# Editing an antibody Fv against a Chelativorans DUF982 protein

The starting design is an antibody Fv whose heavy and light variable domains sit against a helical face of a DUF982 domain-containing protein from unclassified Chelativorans. Every structure and outcome here is computed, and none is measured.

Target sequence: MNEEQSVQSCFETPVRVAARPGKVREIASPQQAFDFLRTCPVQEGPIYESALEACFTATYDDTAVEDAWRGLKAFAKAHGFLA

Starting design: VH: EVQLQQSGPELVKPGASVKMSCKASGYFFFLSKMHWVKQKPGQGLEWIGYISRFLGKDKYNEKFKGKATLTSDKSSSTAYMELSSLTSEDSAVYYCARGSTMAYWGQGTLVTVSA VL: DIVMTQSPATLSVTPGDRVSLSCRASQSVDDYVHWYRQKSHESPRLLIKYADSLVSGIPSRFSGSGSGSDFTLSINSVEPEDVGVYYCQNRAQDPRTFGSGTKLEIK

Folding the sequences together gives this model.
């Protein structure tokens, strides 16, 4: 059986996003952020790249959690996804 | 803790090429971007570009397309930059910097192009 | 390319002074500006992320502010160890350009 995943730190303040009208999601962890970014309608540009990398890193490195949170918010703001 | 160790100084002739290295060590080497930055003596910082195995791509500042070639080797956790057709304008210190925030910097590689 | 304009080019101060370093982007970069300090013969060191987020381990006398196109790095009481060249960097668009730098020196 596969290795047990490490418990990752959650964001202190969840980020609310809406990539589609009327469908708000609450993103509370680096893993959730990574999953959102991988399925988001926009997947290009320096802001996306930084957010994706930081969110992935934060799934196994707690020192990246703040960068992940900030990167996700920045991405969502830049594309009008911030709810 | 991530550390970036760059290869030693290079003294090269005009028209030649040089390839320098940036080895990541410490906690772990990840699929994050490795950025490269140029600094001519007494001058500011110039962003060259990055290579990312995570994104499966590289990006170059247009100014350095054709001059710099970025590669990496995952098994040795080493990124490389090759500079071609060297001129005196290429004499500089070249830094590697890692991560989405460019928080980790190597010590720099001095390249001196001398006739 | 986004041009990052820093002023002043050189700032000579006395220890204990409060100083402010300016960085202006040629177009909006929201808060995607990082600040670095480079001491003589050393590599740059990241001080501030996203215009105002102080990096862990950097003294609290450093702070950043601004959004859009105007950014400021402040040191509320300069110490001799703060000498060096300070660079802002655009992180919003490629190429990820740096400003020309502000040299901070002690009188």
């Amino acid at each position: 059986m596969n290795e047990e995943q490490s418990v990752q730190s959650c964001f202190e303040t969840p980020v609310r996003v809406a990539a589609r009208p009327g469908k708000v999601r609450e993103i509370a962890s680096p893993q959730q952020a990574f999953d959102f970014l991988r399925t988001c309608p926009v997947q290009e540009g320096p802001i996306y790249e930084s957010a994706l990398e930081a969110c992935f890193t934060a799934t196994y490195d707690d020192t990246a959690v703040e960068d992940a949170w900030r990167g996700l918010k920045a991405f969502a703001k830049a594309h009008g996804f911030l709810a | 803790e991530v550390q970036l160790q760059q290869s030693g100084p290079e003294l090269v002739k005009p028209g030649a090429s040089v390839k320098m290295s940036c080895k990541a060590s410490g906690y772990f080497f990840f699929l994050s971007k490795m950025h490269w930055v140029k600094q001519k003596p007494g001058q500011g910082l110039e962003w060259i570009g990055y290579i990312s195995r995570f994104l499966g791509k590289d990006k170059y500042n247009e100014k350095f397309k054709g001059k710099a070639t970025l590669t990496s080797d995952k098994s040795s956790s080493t990124a490389y930059m090759e500079l071609s057709s060297l001129t005196s304008e290429d004499s500089a210190v070249y830094y590697c910097a890692r991560g989405s925030t460019m928080a980790y910097w190597g010590q720099g590689t001095l390249v001196t192009v001398s006739a | 390319d986004i041009v990052m304009t820093q002023s002043p080019a050189t700032l000579s101060v006395t220890p204990g002074d409060r100083v402010s370093l300016s960085c202006r982007a040629s177009q909006s970069v929201d808060d995607y500006v990082h600040w670095y300090r480079q001491k003589s013969h050393e590599s740059p060191r990241l001080l501030i992320k996203y215009a105002d987020s102080l990096v862990s381990g950097i003294p609290s006398r450093f702070s950043g502010s601004g959004s859009g196109s105007d950014f400021t790095l402040s040191i509320n009481s300069v110490e001799p160890e703060d000498v060096g060249v300070y660079y802002c960097q655009n992180r919003a668009q490629d190429p990820r350009t740096f400003g020309s730098g502000t040299k901070l020196e002690i009188k």

Numbering is sequential along each chain, not by an antibody scheme. Binder residues are marked heavy or light, and unmarked residues belong to the target.

The heavy chain covers an acidic patch, E49 and E53, and the neighbouring aromatics F56 and Y60. The light chain lies over P46, I47 and A74, surrounds R70, and also reaches E49. Each step edits the template, meaning the best design so far, which changes only when a variant improves on it.

## Step 1: heavy S32->H

Heavy S32, in CDR-H1, only grazes E53. The heavy S32->H variant is predicted to bind about as well as the template and is not kept. Histidine rests on T57 and hydrogen-bonds to Y60, so added contacts need not mean a better design.

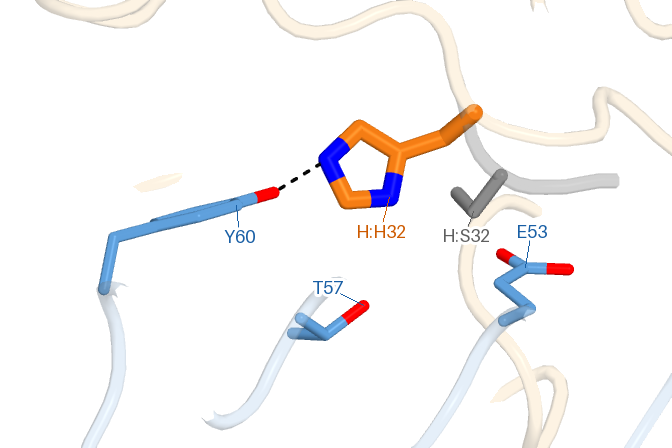
Heavy S32->H, with the old side chain gray, the new one orange, and target E53, T57 and Y60 blue. In every panel, a dashed line is a polar contact in that particular model; the text follows the consensus of the predictions, so the two can differ.

## Step 2: heavy F30->M and light D94->S

Heavy F30 has no lasting target contact, while light D94, in CDR-L3, sits near the like-charged E49. Should the binder carry both edits, its predicted affinity falls. The variant cannot be placed reliably on the target, so contacts offer no explanation.

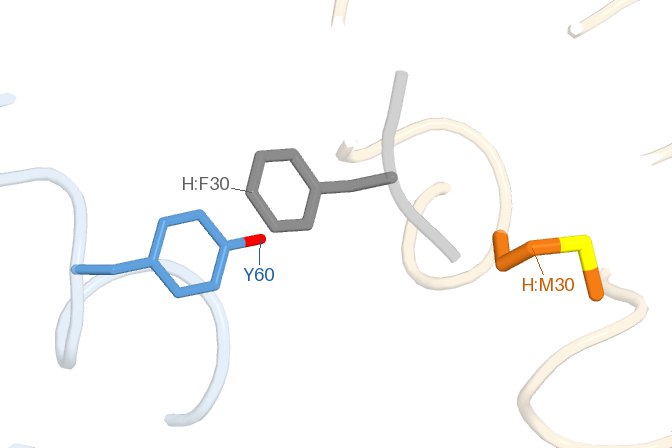
Heavy F30->M near target Y60, with the variant laid onto the template's pose.

## Step 3: heavy K33->A

Heavy K33, in CDR-H1, makes a salt bridge and a backbone hydrogen bond to E53. With heavy K33->A, predicted binding is far up, and the variant becomes the template.

Alanine hardly reaches E53, but heavy F54 now leans on E53 instead of F34, and light D94 meets P46. Perhaps fitting a long, charged lysine here costs more in crowding and lost hydration than its salt bridge repays.

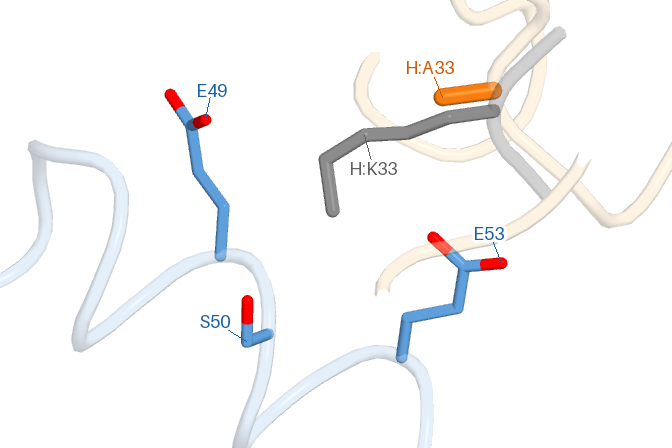
Heavy K33->A beside target E49, S50 and E53.

## Step 4: light D31->Y and light D52->N

Light D31, in CDR-L1, forms salt bridges with R70 and K77, and light D52, in CDR-L2, also pairs with R70. The double variant is a weaker predicted binder than the template.

Tyrosine lies against A74, asparagine only brushes R70, and light Y50 loses its backbone hydrogen bond to R70. Removing negative charge beside this basic patch is the likely cost.

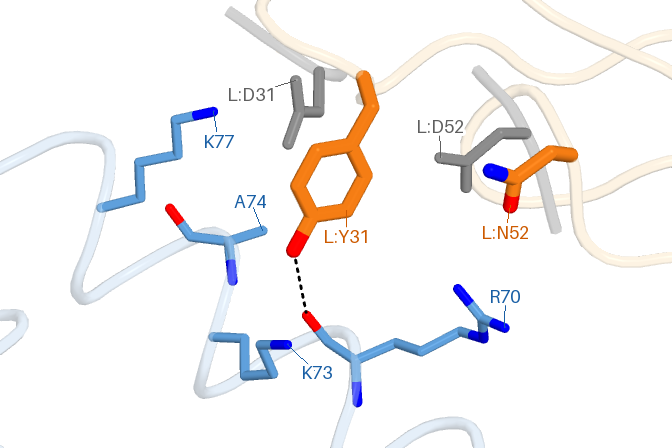
Light D31->Y and light D52->N with target R70, K73, A74 and K77.

## Step 5: light R96->W

Light R96, in CDR-L3, rests on P46 and forms a salt bridge with E49. Should the binder carry light R96->W, its computed affinity falls steeply. No dependable pose emerges, but a rigid, neutral indole presumably cannot replace an arginine paired with glutamate.

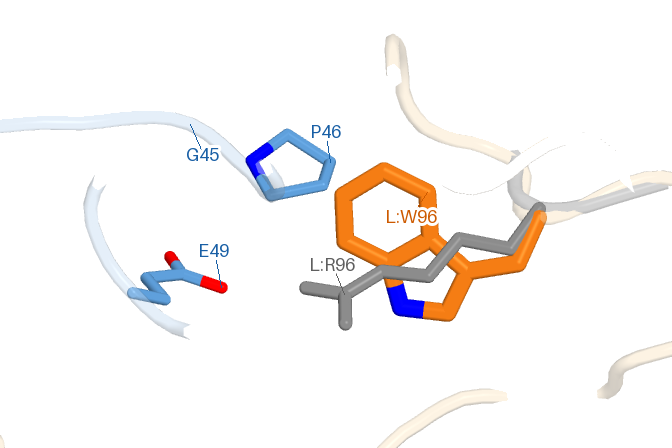
Light R96->W, laid onto the template's pose, with target G45, P46 and E49.

## Step 6: heavy Y27->F and light Q93->E

Heavy Y27 makes no consistent contact, and light Q93 skims P46. With both edits, modelled binding is roughly flat, so the template stays. Both new residues remain peripheral, which probably explains the tolerance, although heavy F54 regains F34 and light Y32 reaches A78.

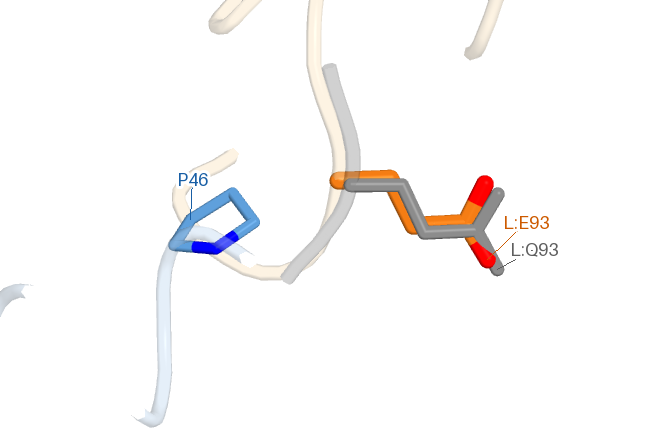
Light Q93->E beside target P46.

## Step 7: heavy L31->G and light D31->V

Heavy L31 lies against F56 and Y60, while light D31 pairs with R70 and K77. The variant is predicted to bind much like the template and is set aside.

Glycine keeps only glancing contacts, and valine has no stable ones. A new salt bridge from light D30 to K77 may compensate. Unlike in step 4, light D52 also remains available to R70.

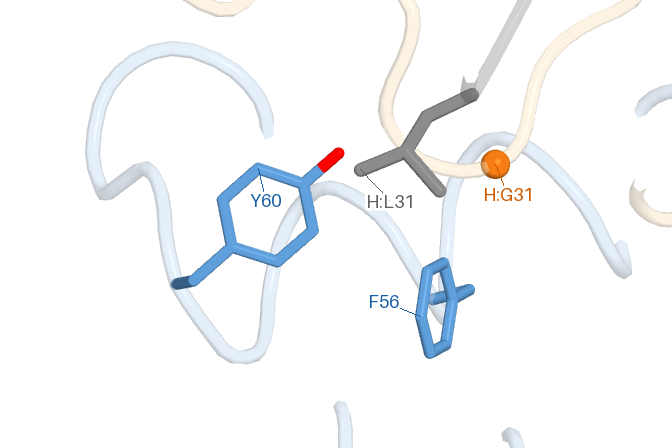
Heavy L31->G with target F56 and Y60.

## Step 8: heavy F54->L and light Y32->H

Heavy F54, in CDR-H2, contacts L52, E53 and F56. Light Y32, in CDR-L1, touches I47 and A74 and hydrogen-bonds to the backbone of A74 and F75. Should the binder carry both edits, its predicted affinity rises, and the pair enters the template.

Leucine fits against F34, E53 and F56, histidine keeps I47, and light D30 pairs with K77. Smaller side chains may seat the loops better, though neither edit can be credited alone.

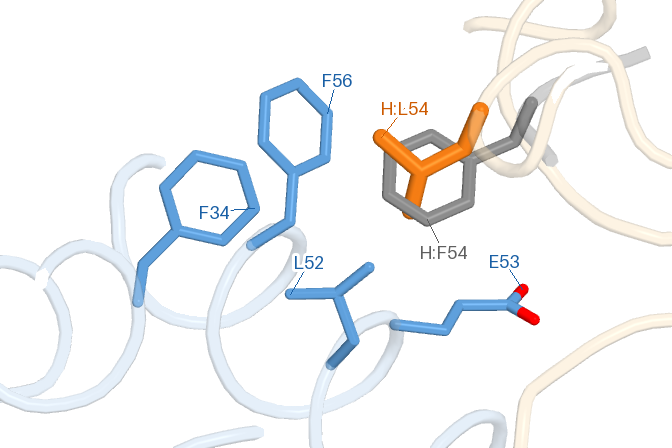
Heavy F54->L among target F34, L52, E53 and F56.

## Step 9: heavy L31->A and light Q93->S

Heavy L31 now rests on F56, and light Q93 still skims P46. These edits leave computed binding about level and are not kept. Serine stays marginal, while alanine retains F56, joined by heavy F28 and heavy F30. Those rings may make up for the smaller side chain.

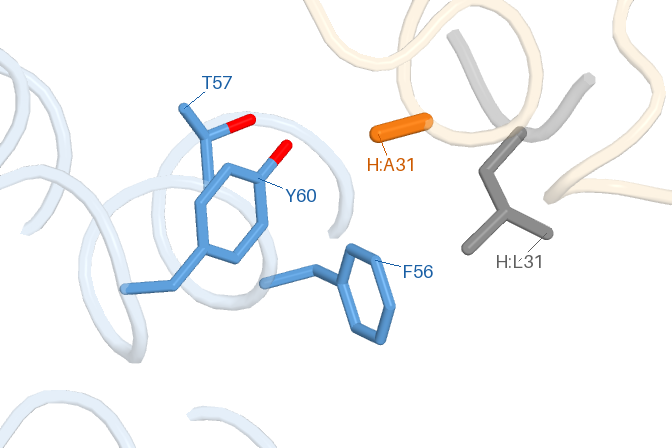
Heavy L31->A with target F56, T57 and Y60.

## Step 10: heavy Y50->R and heavy L54->R

In CDR-H2, heavy Y50 touches and hydrogen-bonds to E49, and heavy L54 meets F34, E53 and F56. The double-arginine variant is predicted to bind more weakly than the template.

Heavy R50 gains a salt bridge to E49, but heavy K57 and heavy K59 lose theirs, and heavy R54 scarcely reaches F56. The added charges probably compete with existing partners while sacrificing hydrophobic packing.

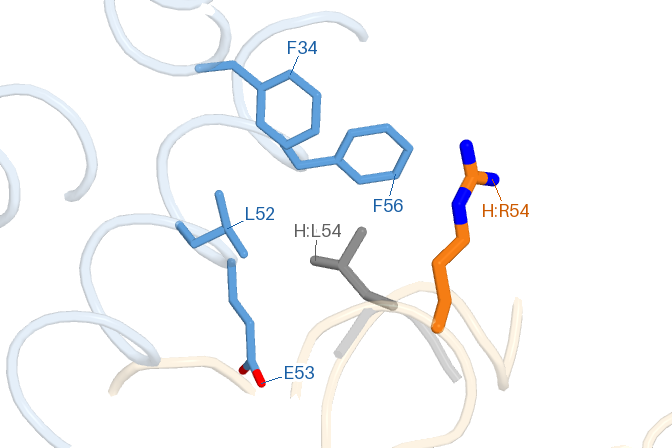
Heavy L54->R among target F34, L52, E53 and F56.

## Step 11: light D30->Y and light Y50->Q

Light D30 pairs with K77, and light Y50, in CDR-L2, lies along R70 with a backbone hydrogen bond to it. Should the binder carry both edits, its expected affinity drops.

Light Y30 meets I47, but light Q50 only grazes R70 and A74. Light D31 and light S53 also lose their bonds to R70, suggesting that the network around this arginine loosens.

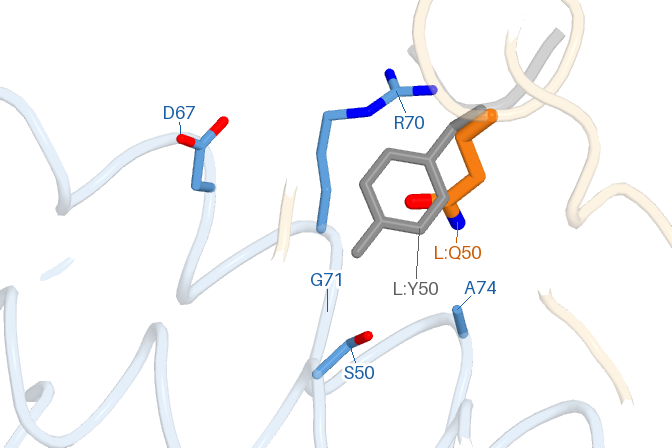
Light Y50->Q with target S50, D67, R70, G71 and A74.

## Step 12: heavy A33->N and heavy R98->Y

In this template heavy A33 makes a backbone hydrogen bond to E53, while heavy R98, in CDR-H3, has no persistent target contact. With both edits, predicted binding is far down.

Asparagine hydrogen-bonds to E49, which loses its salt bridge with heavy K59, and tyrosine stays off the target. Crowding at heavy position 33 would fit step 3, but heavy R98->Y could instead disturb the loop's support.

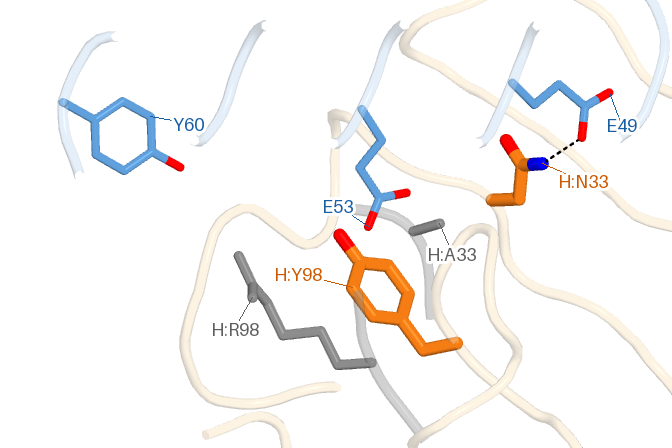
Heavy A33->N and heavy R98->Y with target E49, E53 and Y60.

## Step 13: heavy S32->Y and light Y50->W

Heavy S32 brushes E53, and light Y50 lies along R70. The variant is much the same as the template in modelled binding and is not adopted.

Tyrosine covers E53 and T57, while tryptophan keeps the R70 contacts and adds D67. Packing lost by heavy L54 and heavy S100 may offset these additions.

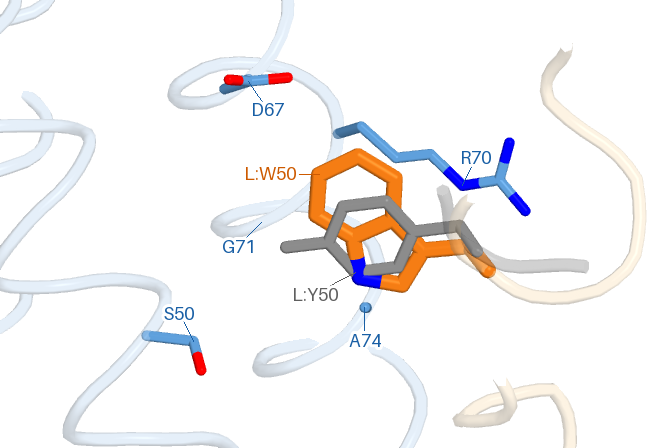
Light Y50->W with target S50, D67, R70, G71 and A74.

## Step 14: heavy S32->Y and light R91->T

Heavy S32 brushes E53, and light R91, in CDR-L3, has only faint contact with P46, I47 and S50. Should the binder carry both edits, its predicted affinity rises, making this the template.

Tyrosine again covers E53 and T57, heavy L31 reaches T57 and Y60, and threonine skims P46 and I47. Shedding a bulky, little-used arginine may help, or the tyrosine may bring a benefit that tryptophan masks in step 13. Neither edit is tested alone.

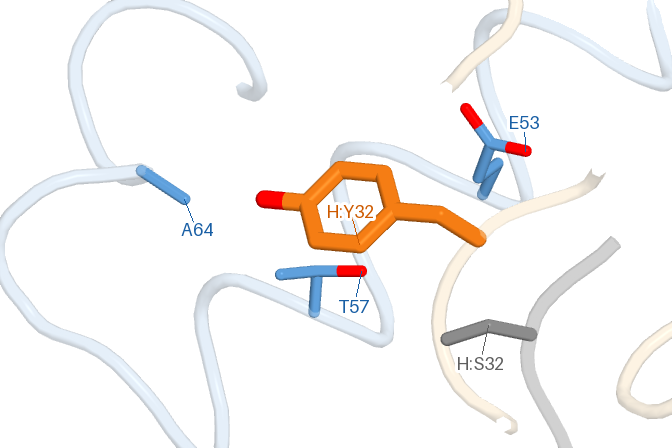
Heavy S32->Y with target E53, T57 and A64.

## Step 15: light S53->A and light D94->Y

Light S53, in CDR-L2, hydrogen-bonds to R70, and light D94 rests on P46 near E49. With both edits, computed binding is down against the template.

Alanine touches R70 without the hydrogen bond. Tyrosine spreads over G45, P46 and E49 and hydrogen-bonds to E49, which loses its salt bridge with heavy K59. Either loss could outweigh the relief of charge repulsion.

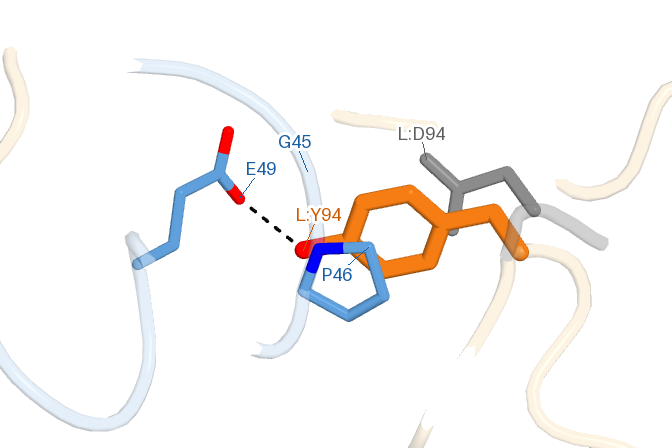
Light D94->Y with target G45, P46 and E49.

## Step 16: light S53->V

Light S53, the hydrogen-bond partner of R70, now changes alone. The light S53->V variant is a weaker predicted binder than the template.

Valine presses on R70, and light Y50 loses its backbone hydrogen bond to R70 and its contact with G71. Consistent with step 15, the site seems to prefer a small hydroxyl to a nonpolar group.

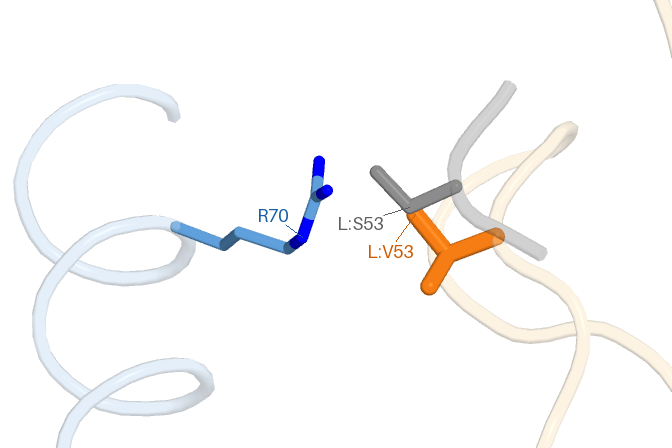
Light S53->V beside target R70.

## Step 17: heavy Y32->F and heavy G99->E

Heavy Y32 covers E53 and T57, and heavy G99, in CDR-H3, lies just within reach of E53. Should the binder carry both edits, its modelled affinity falls.

Phenylalanine trades T57 for F56, heavy L31 leaves T57 and Y60, and glutamate only grazes E53. An acid near E53, the loss of glycine's flexibility or the missing hydroxyl could each be responsible.

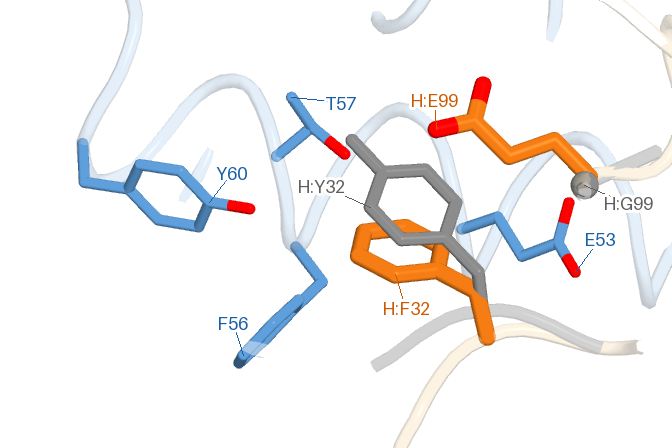
Heavy Y32->F and heavy G99->E with target E53, F56, T57 and Y60, the old binder laid onto the new pose.

## The final design

The best design is the template from step 14, carrying heavy S32->Y, heavy K33->A, heavy F54->L, light Y32->H and light R91->T. It is predicted to bind far better than the start, and its interface is modelled with confidence.

Final design: VH: EVQLQQSGPELVKPGASVKMSCKASGYFFFLYAMHWVKQKPGQGLEWIGYISRLLGKDKYNEKFKGKATLTSDKSSSTAYMELSSLTSEDSAVYYCARGSTMAYWGQGTLVTVSA VL: DIVMTQSPATLSVTPGDRVSLSCRASQSVDDHVHWYRQKSHESPRLLIKYADSLVSGIPSRFSGSGSGSDFTLSINSVEPEDVGVYYCQNTAQDPRTFGSGTKLEIK

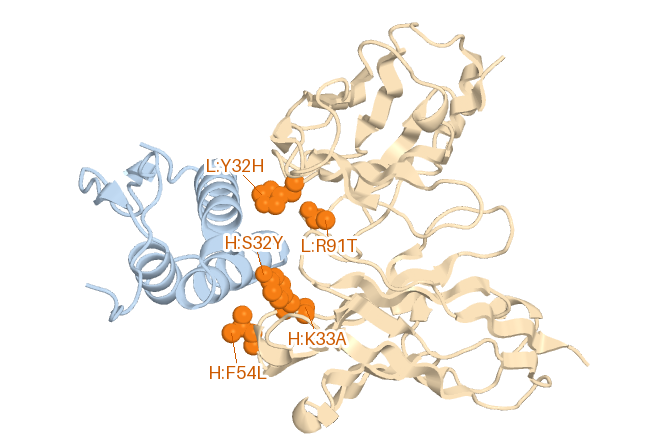
The whole final complex, with the target pale blue, the binder pale orange, and side chains that differ from the start as orange spheres.

## What this target wants from a binder

Beside E53, the predictions favor a small residue at heavy position 33, where alanine gives the clearest single gain. The best design flanks E53 with heavy Y32 and heavy L54 and places light H32 and light T91 near I47, though these arrive in paired edits.

Around E49, the predictions favor keeping light R96 above all, along with the hydrogen bond from heavy Y50 and the charges of heavy K57 and heavy K59. Around R70, they favor an aromatic at light position 50, serine at light position 53 and probably the acid of light D52. Heavy position 31 and light position 93 appear tolerant.

The predictions argue against lysine at heavy position 33, tryptophan in place of light R96, and nonpolar replacements for light S53. Less certainly, they disfavor extra arginines in CDR-H2, an added acid near E53, and removing both acids that face R70.